# A minibinder against a bacterial DUF1048 protein

Let's begin with a phenylalanine. It sat on a helix of our target, a bacterial DUF1048 domain-containing protein, as an aromatic ring among charged neighbours.

Here is the target: MNGKREWRSLEKRAKVLPHDYKVAYDEIKQYIWKSSGVSTIDVFKFLLDMFEEGAASNKKVLDITGSDVAAFCDELVRGEQSYFEDCRKKLNKNIAKKLDK

And here is the starting minibinder, 63 residues long: SEEARELIARLPYYSANIQEIMVRRLIKIASKEELEEALEILKKYGVSPELVEMLEKAIKEAQ

The two are predicted to dock like this:
Amino acid sequence: MNGKREWRSLEKRAKVLPHDYKVAYDEIKQYIWKSSGVSTIDVFKFLLDMFEEGAASNKKVLDITGSDVAAFCDELVRGEQSYFEDCRKKLNKNIAKKLDK
Amino acid sequence: SEEARELIARLPYYSANIQEIMVRRLIKIASKEELEEALEILKKYGVSPELVEMLEKAIKEAQ
Repeated sequence: MNGKREWRSLEKRAKVLPHDYKVAYDEIKQYIWKSSGVSTIDVFKFLLDMFEEGAASNKKVLDITGSDVAAFCDELVRGEQSYFEDCRKKLNKNIAKKLDK
Repeated sequence: SEEARELIARLPYYSANIQEIMVRRLIKIASKEELEEALEILKKYGVSPELVEMLEKAIKEAQ
């Protein structure tokens, strides 16, 4: 349901972020694109959820990311990778169990 | 909601700093039942007792 419409929705959400959050979002997007070579919409949905929450709670951007923003980005990517790796393991386990393999 | 379910599923995979942000979002958007599920996950997989207390308080206040 979701490729181009969902990306447009994320960009609209980013546009209304407070200035410092918008700056960080744009820089983080560039970084993740260049460093991972993979840009999944789920990582950016999660990033926006966190930034919107931080802004609503009157936190500064660096309160959310810490001073090492690259490490924060690496953790986002790593966390999503670990989640999906476990999803892959669960799929294989469930199929093997149901087929008595 | 779908957003709440996605946050709950991801809780075990992140550090306490990111978990805190996720919990604060959950308190705003999740049903009481979803908050109770998040609480179970944080008790099992969470790294911070303060987040458990935060969820417990929110569940009581949600009634």

That phenylalanine was the target's F46. The binder's first helix ran past it toward target Y83, a loop lay against target E75 and L76, and the second helix crossed target M50 and E53. Each mutant was made from the best design so far, which I'll call the baseline. All structures and outcomes here came from computation, and none was measured.

## Y13F/K28P

After Y13F/K28P, the predicted affinity was about the same. In the binder's first helix, F13 still lay against target S82, Y83 and D86, though it lost tyrosine's hydrogen bond to D86 and its contact with G79. In the second helix, proline gave up the salt bridge to target E53, while binder R25 gained one to target D49, perhaps compensating. Neither mutation was kept.

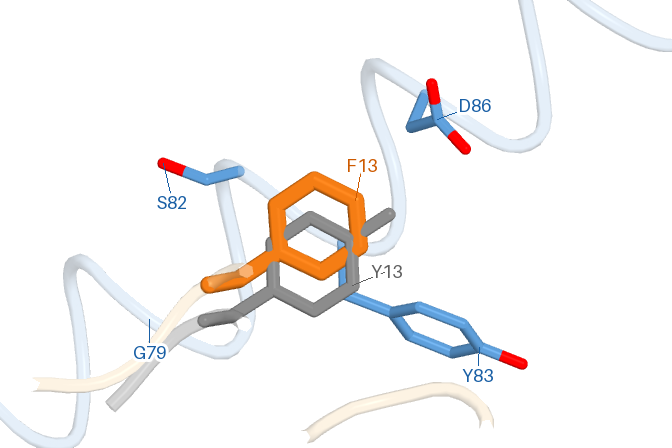
Y13F beside target G79, S82, Y83 and D86, with the old side chain gray, the new one orange and target residues blue. Throughout, dashed lines are the polar contacts of just the one model drawn; only those that persist from model to model count as bonds in the text.

## R24K

With R24K swapped in, the design was expected to bind much like the baseline. This second-helix position lost its contact with target E53, and its positive charge remained near target K59. The arginine stayed.

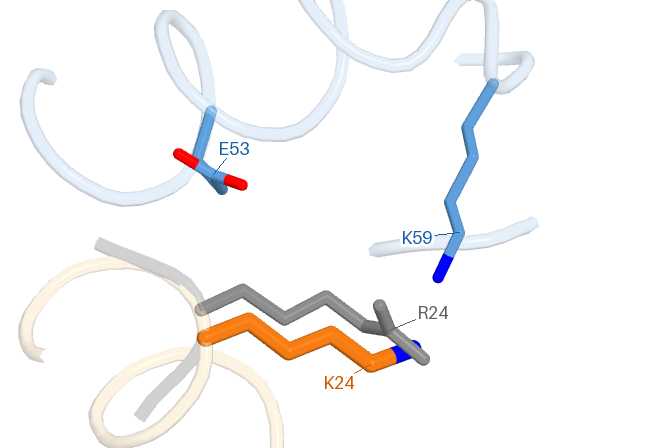
R24K with target E53 and K59.

## S15R

S15R against the baseline: roughly equivalent in the prediction. This loop serine had hydrogen-bonded to target E75 through side chain and backbone. Arginine kept the backbone bond and formed a salt bridge with E75, but also approached target R78, so attraction and repulsion may have cancelled. The baseline stood.

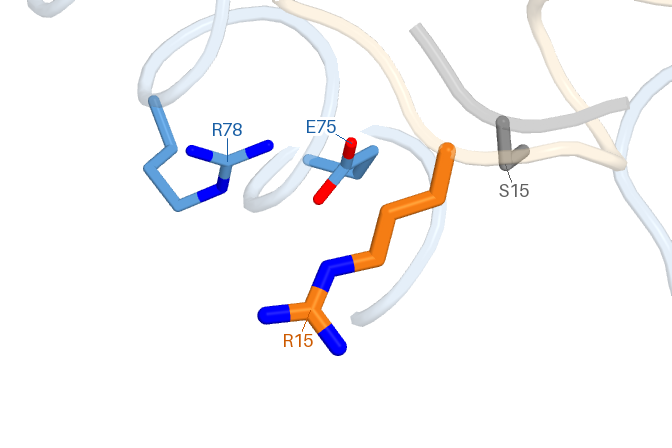
S15R with target E75 and R78.

## M22F

The model said M22F strengthened the interface. Methionine in the second helix had touched target F46, while phenylalanine reached both F46 and M50. A broad, rigid ring plausibly filled this hydrophobic patch better. Around it, binder E6 and R10 replaced Y14 and I18 against F46, and R10 gained a salt bridge to target D42. This mutant became the baseline.

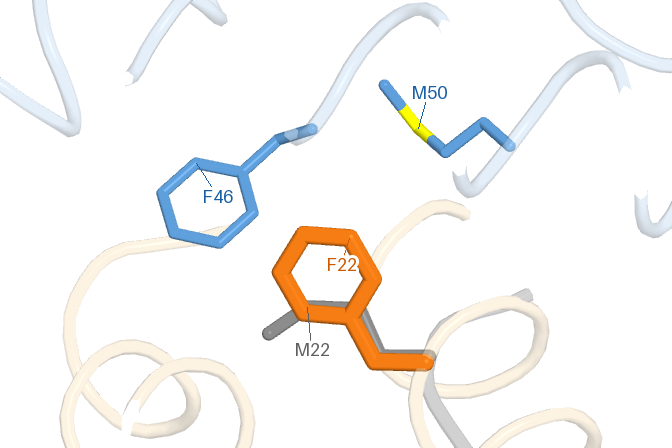
M22F with target F46 and M50.

## I21V/R25M

The modelled grip of I21V/R25M on the target loosened. Both positions lay in the second helix. The shorter valine kept target M50 but no longer reached E53 or I64. Methionine rested on target D49 and E53, without arginine's salt bridges to D49 and E52. Either mutation could have been responsible, and both were dropped.

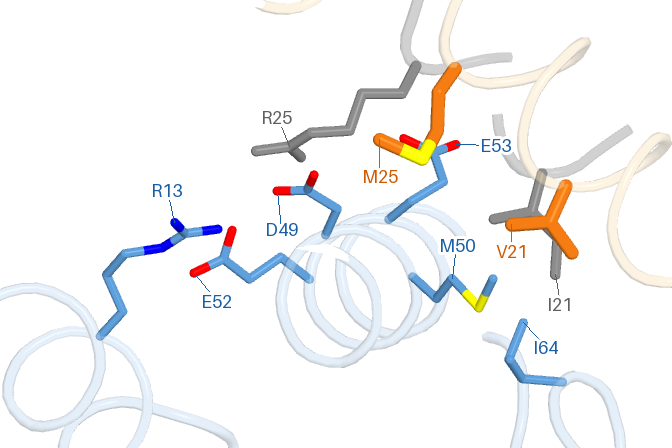
I21V and R25M with target R13, D49, M50, E52, E53 and I64.

## I21W/K28R

After I21W/K28R, the computed affinity was higher. Tryptophan retained isoleucine's contacts with target M50, E53 and I64 and extended to G54 and K59. Farther along the helix, R28 paired with target E53 just as lysine had. The wider reach of the indole ring seemed the likelier explanation, although neither mutation was tested alone. Both were carried forward.

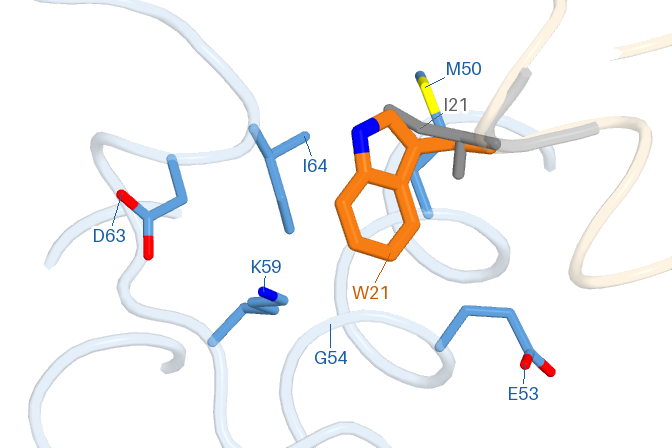
I21W with target M50, E53, G54, K59, D63 and I64.

## Y14F

Swapping in Y14F left predicted binding about level with the baseline. Without its hydroxyl, this loop residue lost hydrogen bonds to the target's L76 backbone and to E80. The ring left target E75 but stayed on L76 and G79, and the backbone of binder Y13 found target R78. The hydroxyl appeared dispensable, but the baseline did not change.

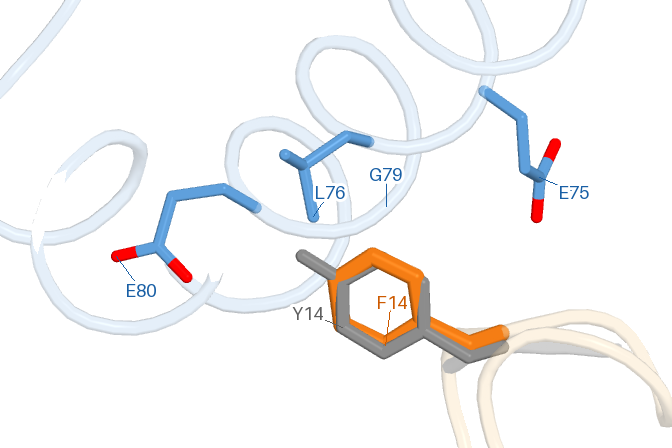
Y14F with target E75, L76, G79 and E80.

## Y14F/R25A/K44E

Y14F/R25A/K44E against the baseline: stronger, by prediction. Binder F14 lay on target L76, G79 and E80. A25 still touched target D49, shedding arginine's salt bridges to D49 and E52 along with its unfavourable closeness to target R13. Position 44, in the binder's third helix, made no lasting contact before or after. Elsewhere, binder E3 gained a salt bridge to target K45.

Since Y14F alone had been neutral, the gain probably involved one or both of its companions. All three entered the baseline.

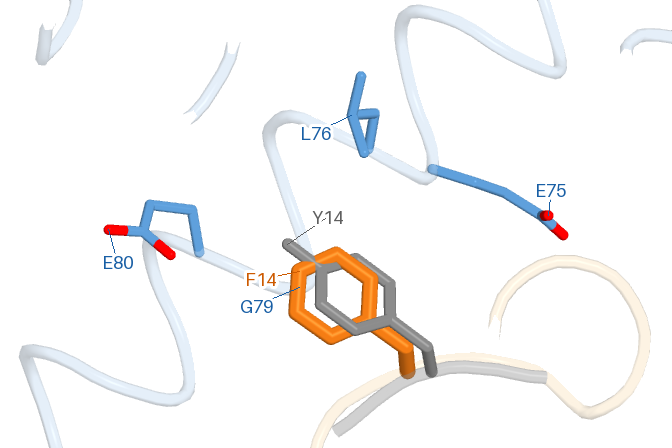
Y14F in the triple mutant, with target E75, L76, G79 and E80.

## E6S/R24V/R28I

According to the model, E6S/R24V/R28I greatly weakened the interface. Serine in the first helix lost the salt bridge to target K45 and only grazed F46. Binder V24 and I28 both still touched target E53, but position 28 lost its salt bridge there and its contact with target A56. Removing complementary charges from both helices may have been too costly. The mutant was discarded.

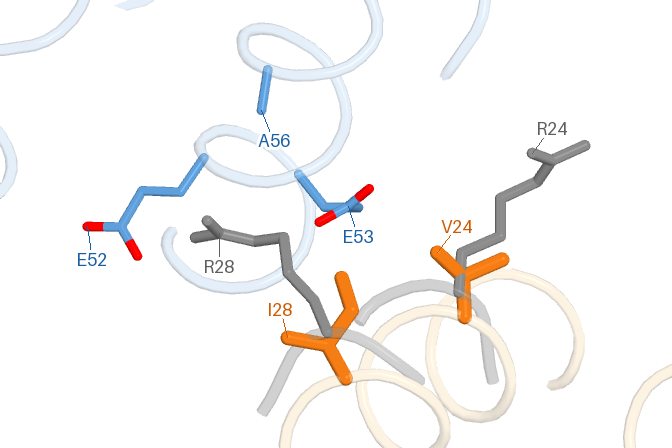
R24V and R28I with target E52, E53 and A56.

## L7N

The predicted grip of L7N loosened sharply. Leucine in the first helix had nestled against target F46 and D49. With asparagine, the binder could not be placed reliably, so there were no new contacts to read. The two side chains being similar in size, polarity beside the aromatic ring was the likely problem. Leucine stayed.

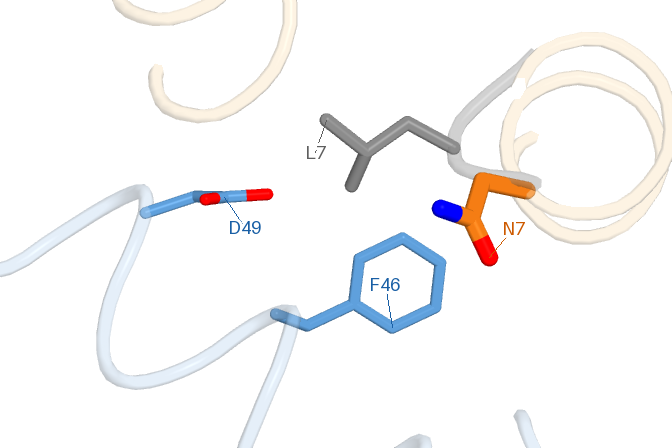
L7N with target F46 and D49.

## A25Y

After A25Y, the expected affinity was lower. Where alanine had simply touched target D49, tyrosine added a hydrogen bond to it and reached E53. However, binder E3 and L7 came away from D49, and binder R28 lost its packing against E53. The bulky ring may have displaced its neighbours, and it was not kept.

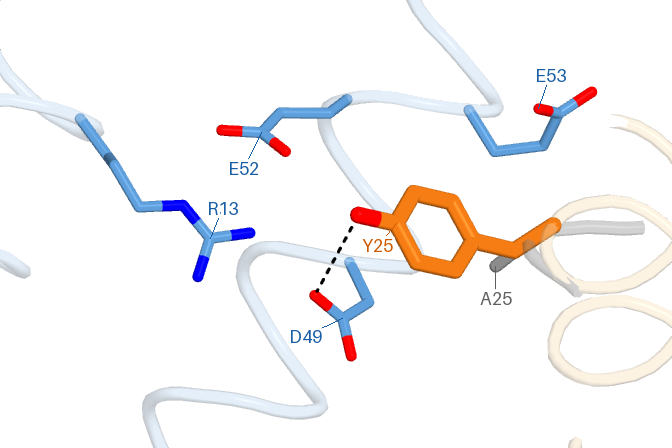
A25Y with target R13, D49, E52 and E53.

## L7A/R10K/R24A

With L7A/R10K/R24A swapped in, the design ended up a far weaker predicted binder. In the baseline, L7 and R10 had both covered target F46, R10 had bridged target D42 and E80, and R24 had leaned on target E53. No trustworthy arrangement emerged for the mutant. Shorter side chains may have left F46 uncovered, but the individual effects were unresolved, and none was retained.

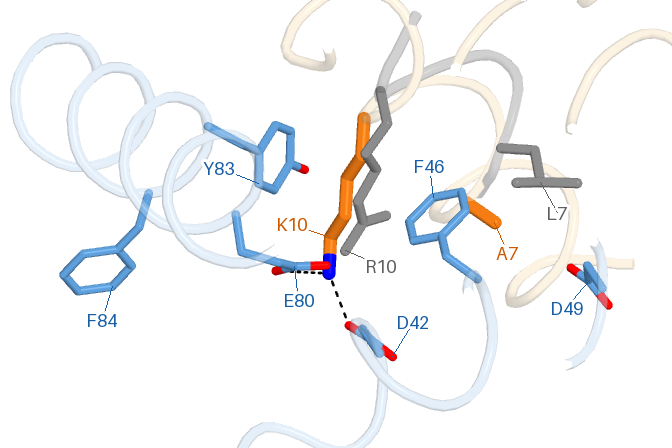
L7A and R10K with target D42, F46, D49, E80, Y83 and F84.

## R10F

R10F against the baseline: far weaker, as computed. The new ring in the first helix found plenty to touch, including target D42, F46, E80, Y83 and F84. Yet it could not replace arginine's salt bridges to D42 and E80. Arginine probably suited this spot because it offered both a hydrocarbon stem for the aromatics and a charge for the acids. It stayed.

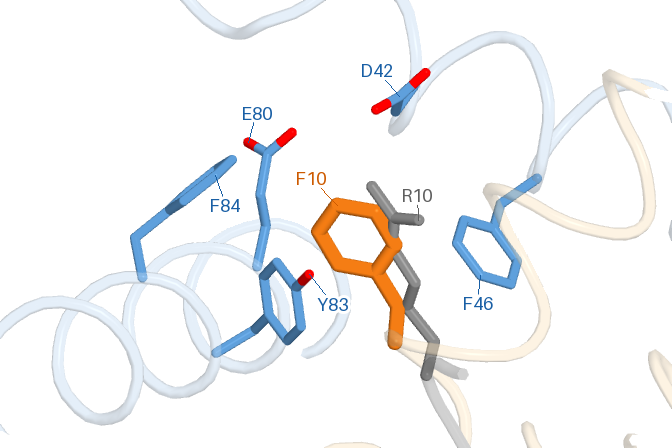
R10F with target D42, F46, E80, Y83 and F84.

## L7E/F14Y

The model had L7E/F14Y weakening the interface severely. Binder E7 still touched target F46 and D49, but now set one negative charge beside another, and binder E3 and E6 lost their salt bridges to target K45. Y14 recovered its hydrogen bonds to target L76 and E80. Since tyrosine and phenylalanine had earlier been interchangeable there, suspicion fell on L7E. Both were dropped.

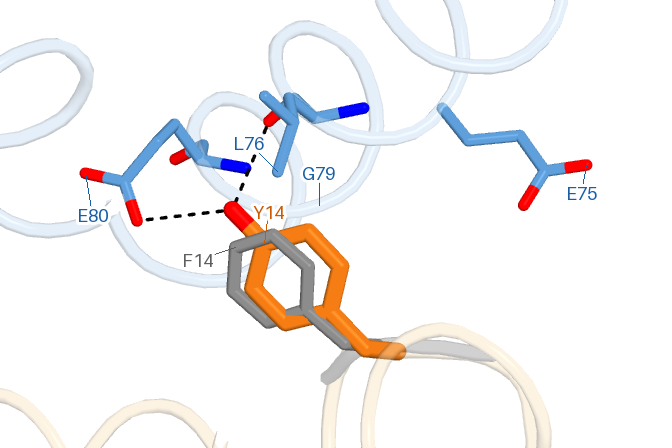
F14Y with target E75, L76, G79 and E80.

## L7E/I18Y/W21L

The computed grip of L7E/I18Y/W21L loosened drastically, and its position on the target was too uncertain to interpret. Besides charging position 7 again, this mutant enlarged I18, which had fitted against target F72, E75 and L76, and shrank W21, which had stretched from target M50 to I64. Any of these could have disturbed hydrophobic packing. The baseline stood.

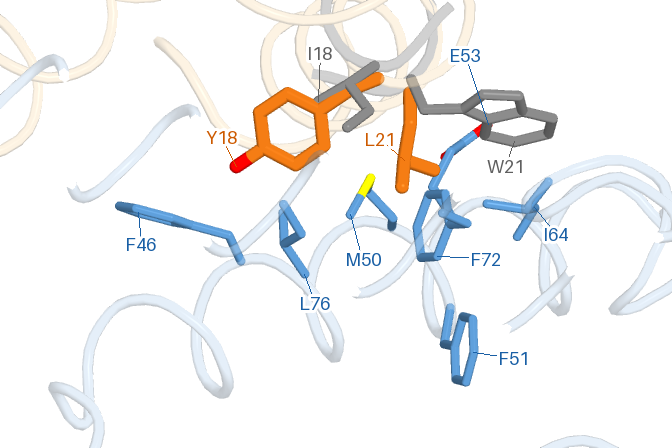
I18Y and W21L, laid onto the baseline's pose, with target F46, M50, F51, E53, I64, F72 and L76.

## Y13F/F14L/W21I

After Y13F/F14L/W21I, the predicted affinity was much lower. Binder F13 lost the hydrogen bond to target D86. L14 left target L76 and E80 and merely brushed G79, while I21 held only target M50 and I64. Y13F had been tolerated in an earlier pair, so losing the rings at 14 and 21 looked the likelier cause. Nothing was carried forward.

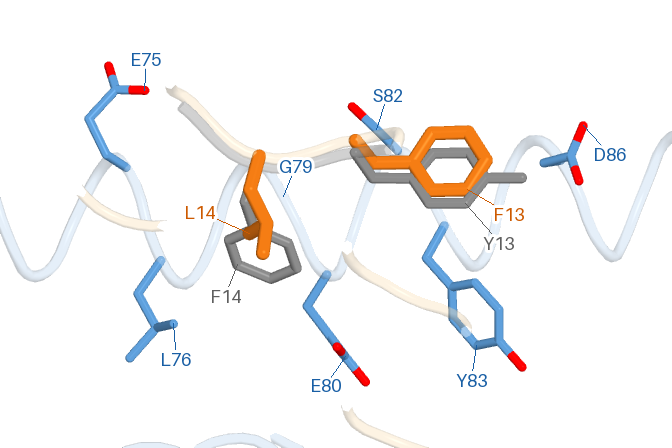
Y13F and F14L with target E75, L76, G79, E80, S82, Y83 and D86.

## R24Y

Swapping in R24Y gave a weaker binder in the model. Tyrosine rested on target E53 as arginine had, though binder R28 lost touch with target A56. The contacts explained little. Since lysine had been tolerated here, a flexible, positive side chain may have suited this acidic neighbourhood. Arginine remained.

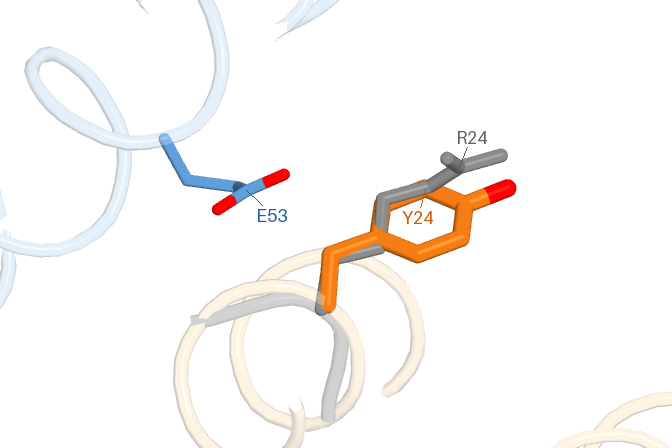
R24Y with target E53.

## E3V

E3V against the baseline: weaker predicted binding. Near the start of the first helix, glutamate had formed a salt bridge with target K45 despite lying close to the acidic D49. Valine hardly reached D49 and lost that bridge, and binder E6 lost its pairing with K45 too. The attraction had apparently outweighed the repulsion, and E3 stayed.

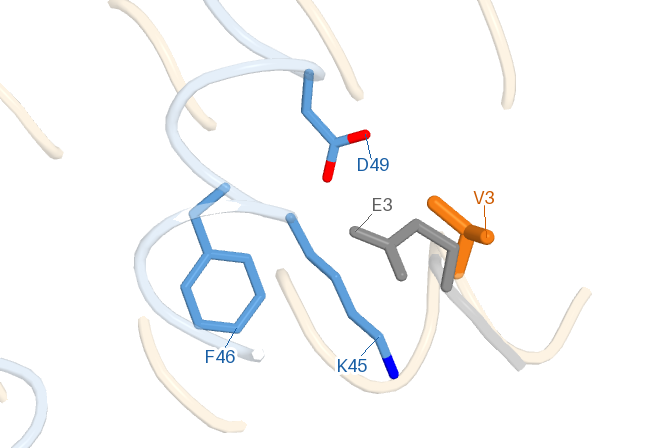
E3V with target K45, F46 and D49.

## Y13I/A25G

The model said Y13I/A25G weakened the interface by a wide margin. Binder I13 touched target G79 and Y83 but lost S82 and D86, hydrogen bond included. G25 left target D49 and only skimmed E53, while binder E3 parted from target K45. Glycine may also have made the second helix less stable, though the two mutations' effects could not be separated. Neither was kept.

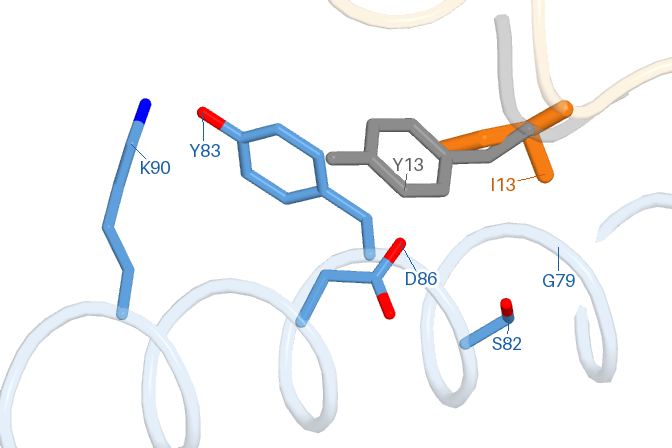
Y13I with target G79, S82, Y83, D86 and K90.

## The final design and the target's preferences

The best design overall came from the Y14F/R25A/K44E mutant, which with its inherited mutations amounted to Y14F/I21W/M22F/R25A/K28R/K44E. It was predicted to bind far better than the start, with a confidently modelled interface.

Here is its sequence: SEEARELIARLPYFSANIQEWFVRALIRIASKEELEEALEILKEYGVSPELVEMLEKAIKEAQ

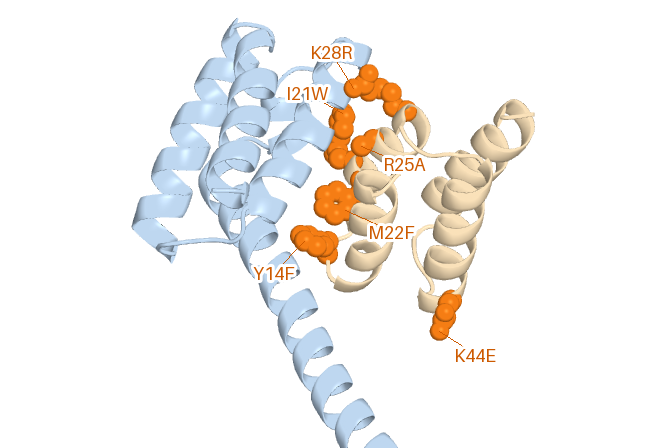
The final complex, with the target pale blue, the binder pale orange and side chains that differed from the start as orange spheres.

So what did this target want? At the centre, the predictions favored hydrophobic cover for target F46, from leucine at binder position 7 and phenylalanine at 22. Arginine at 10 added to that cover while pairing with target D42 and E80.

On either side, they favored rings, on evidence mostly from combined mutations: binder W21 across target M50 and I64, an aromatic at 14 against target L76 and G79, and another at 13 along target Y83. Binder I18 sat against target F72 but was never varied alone. At the rim, the preferred design matched charges, with binder E3 and E6 facing target K45, and binder R24 and R28 facing target E53. A small alanine served at 25.

The predictions argued against polarity or charge at binder position 7, against replacing the charges at 3, 10 or 24 with hydrophobic or aromatic groups, and against a bulky ring at 25. Less certainly, they also argued against glycine at 25 and against trading the rings at 13, 14 and 21 for smaller aliphatic side chains.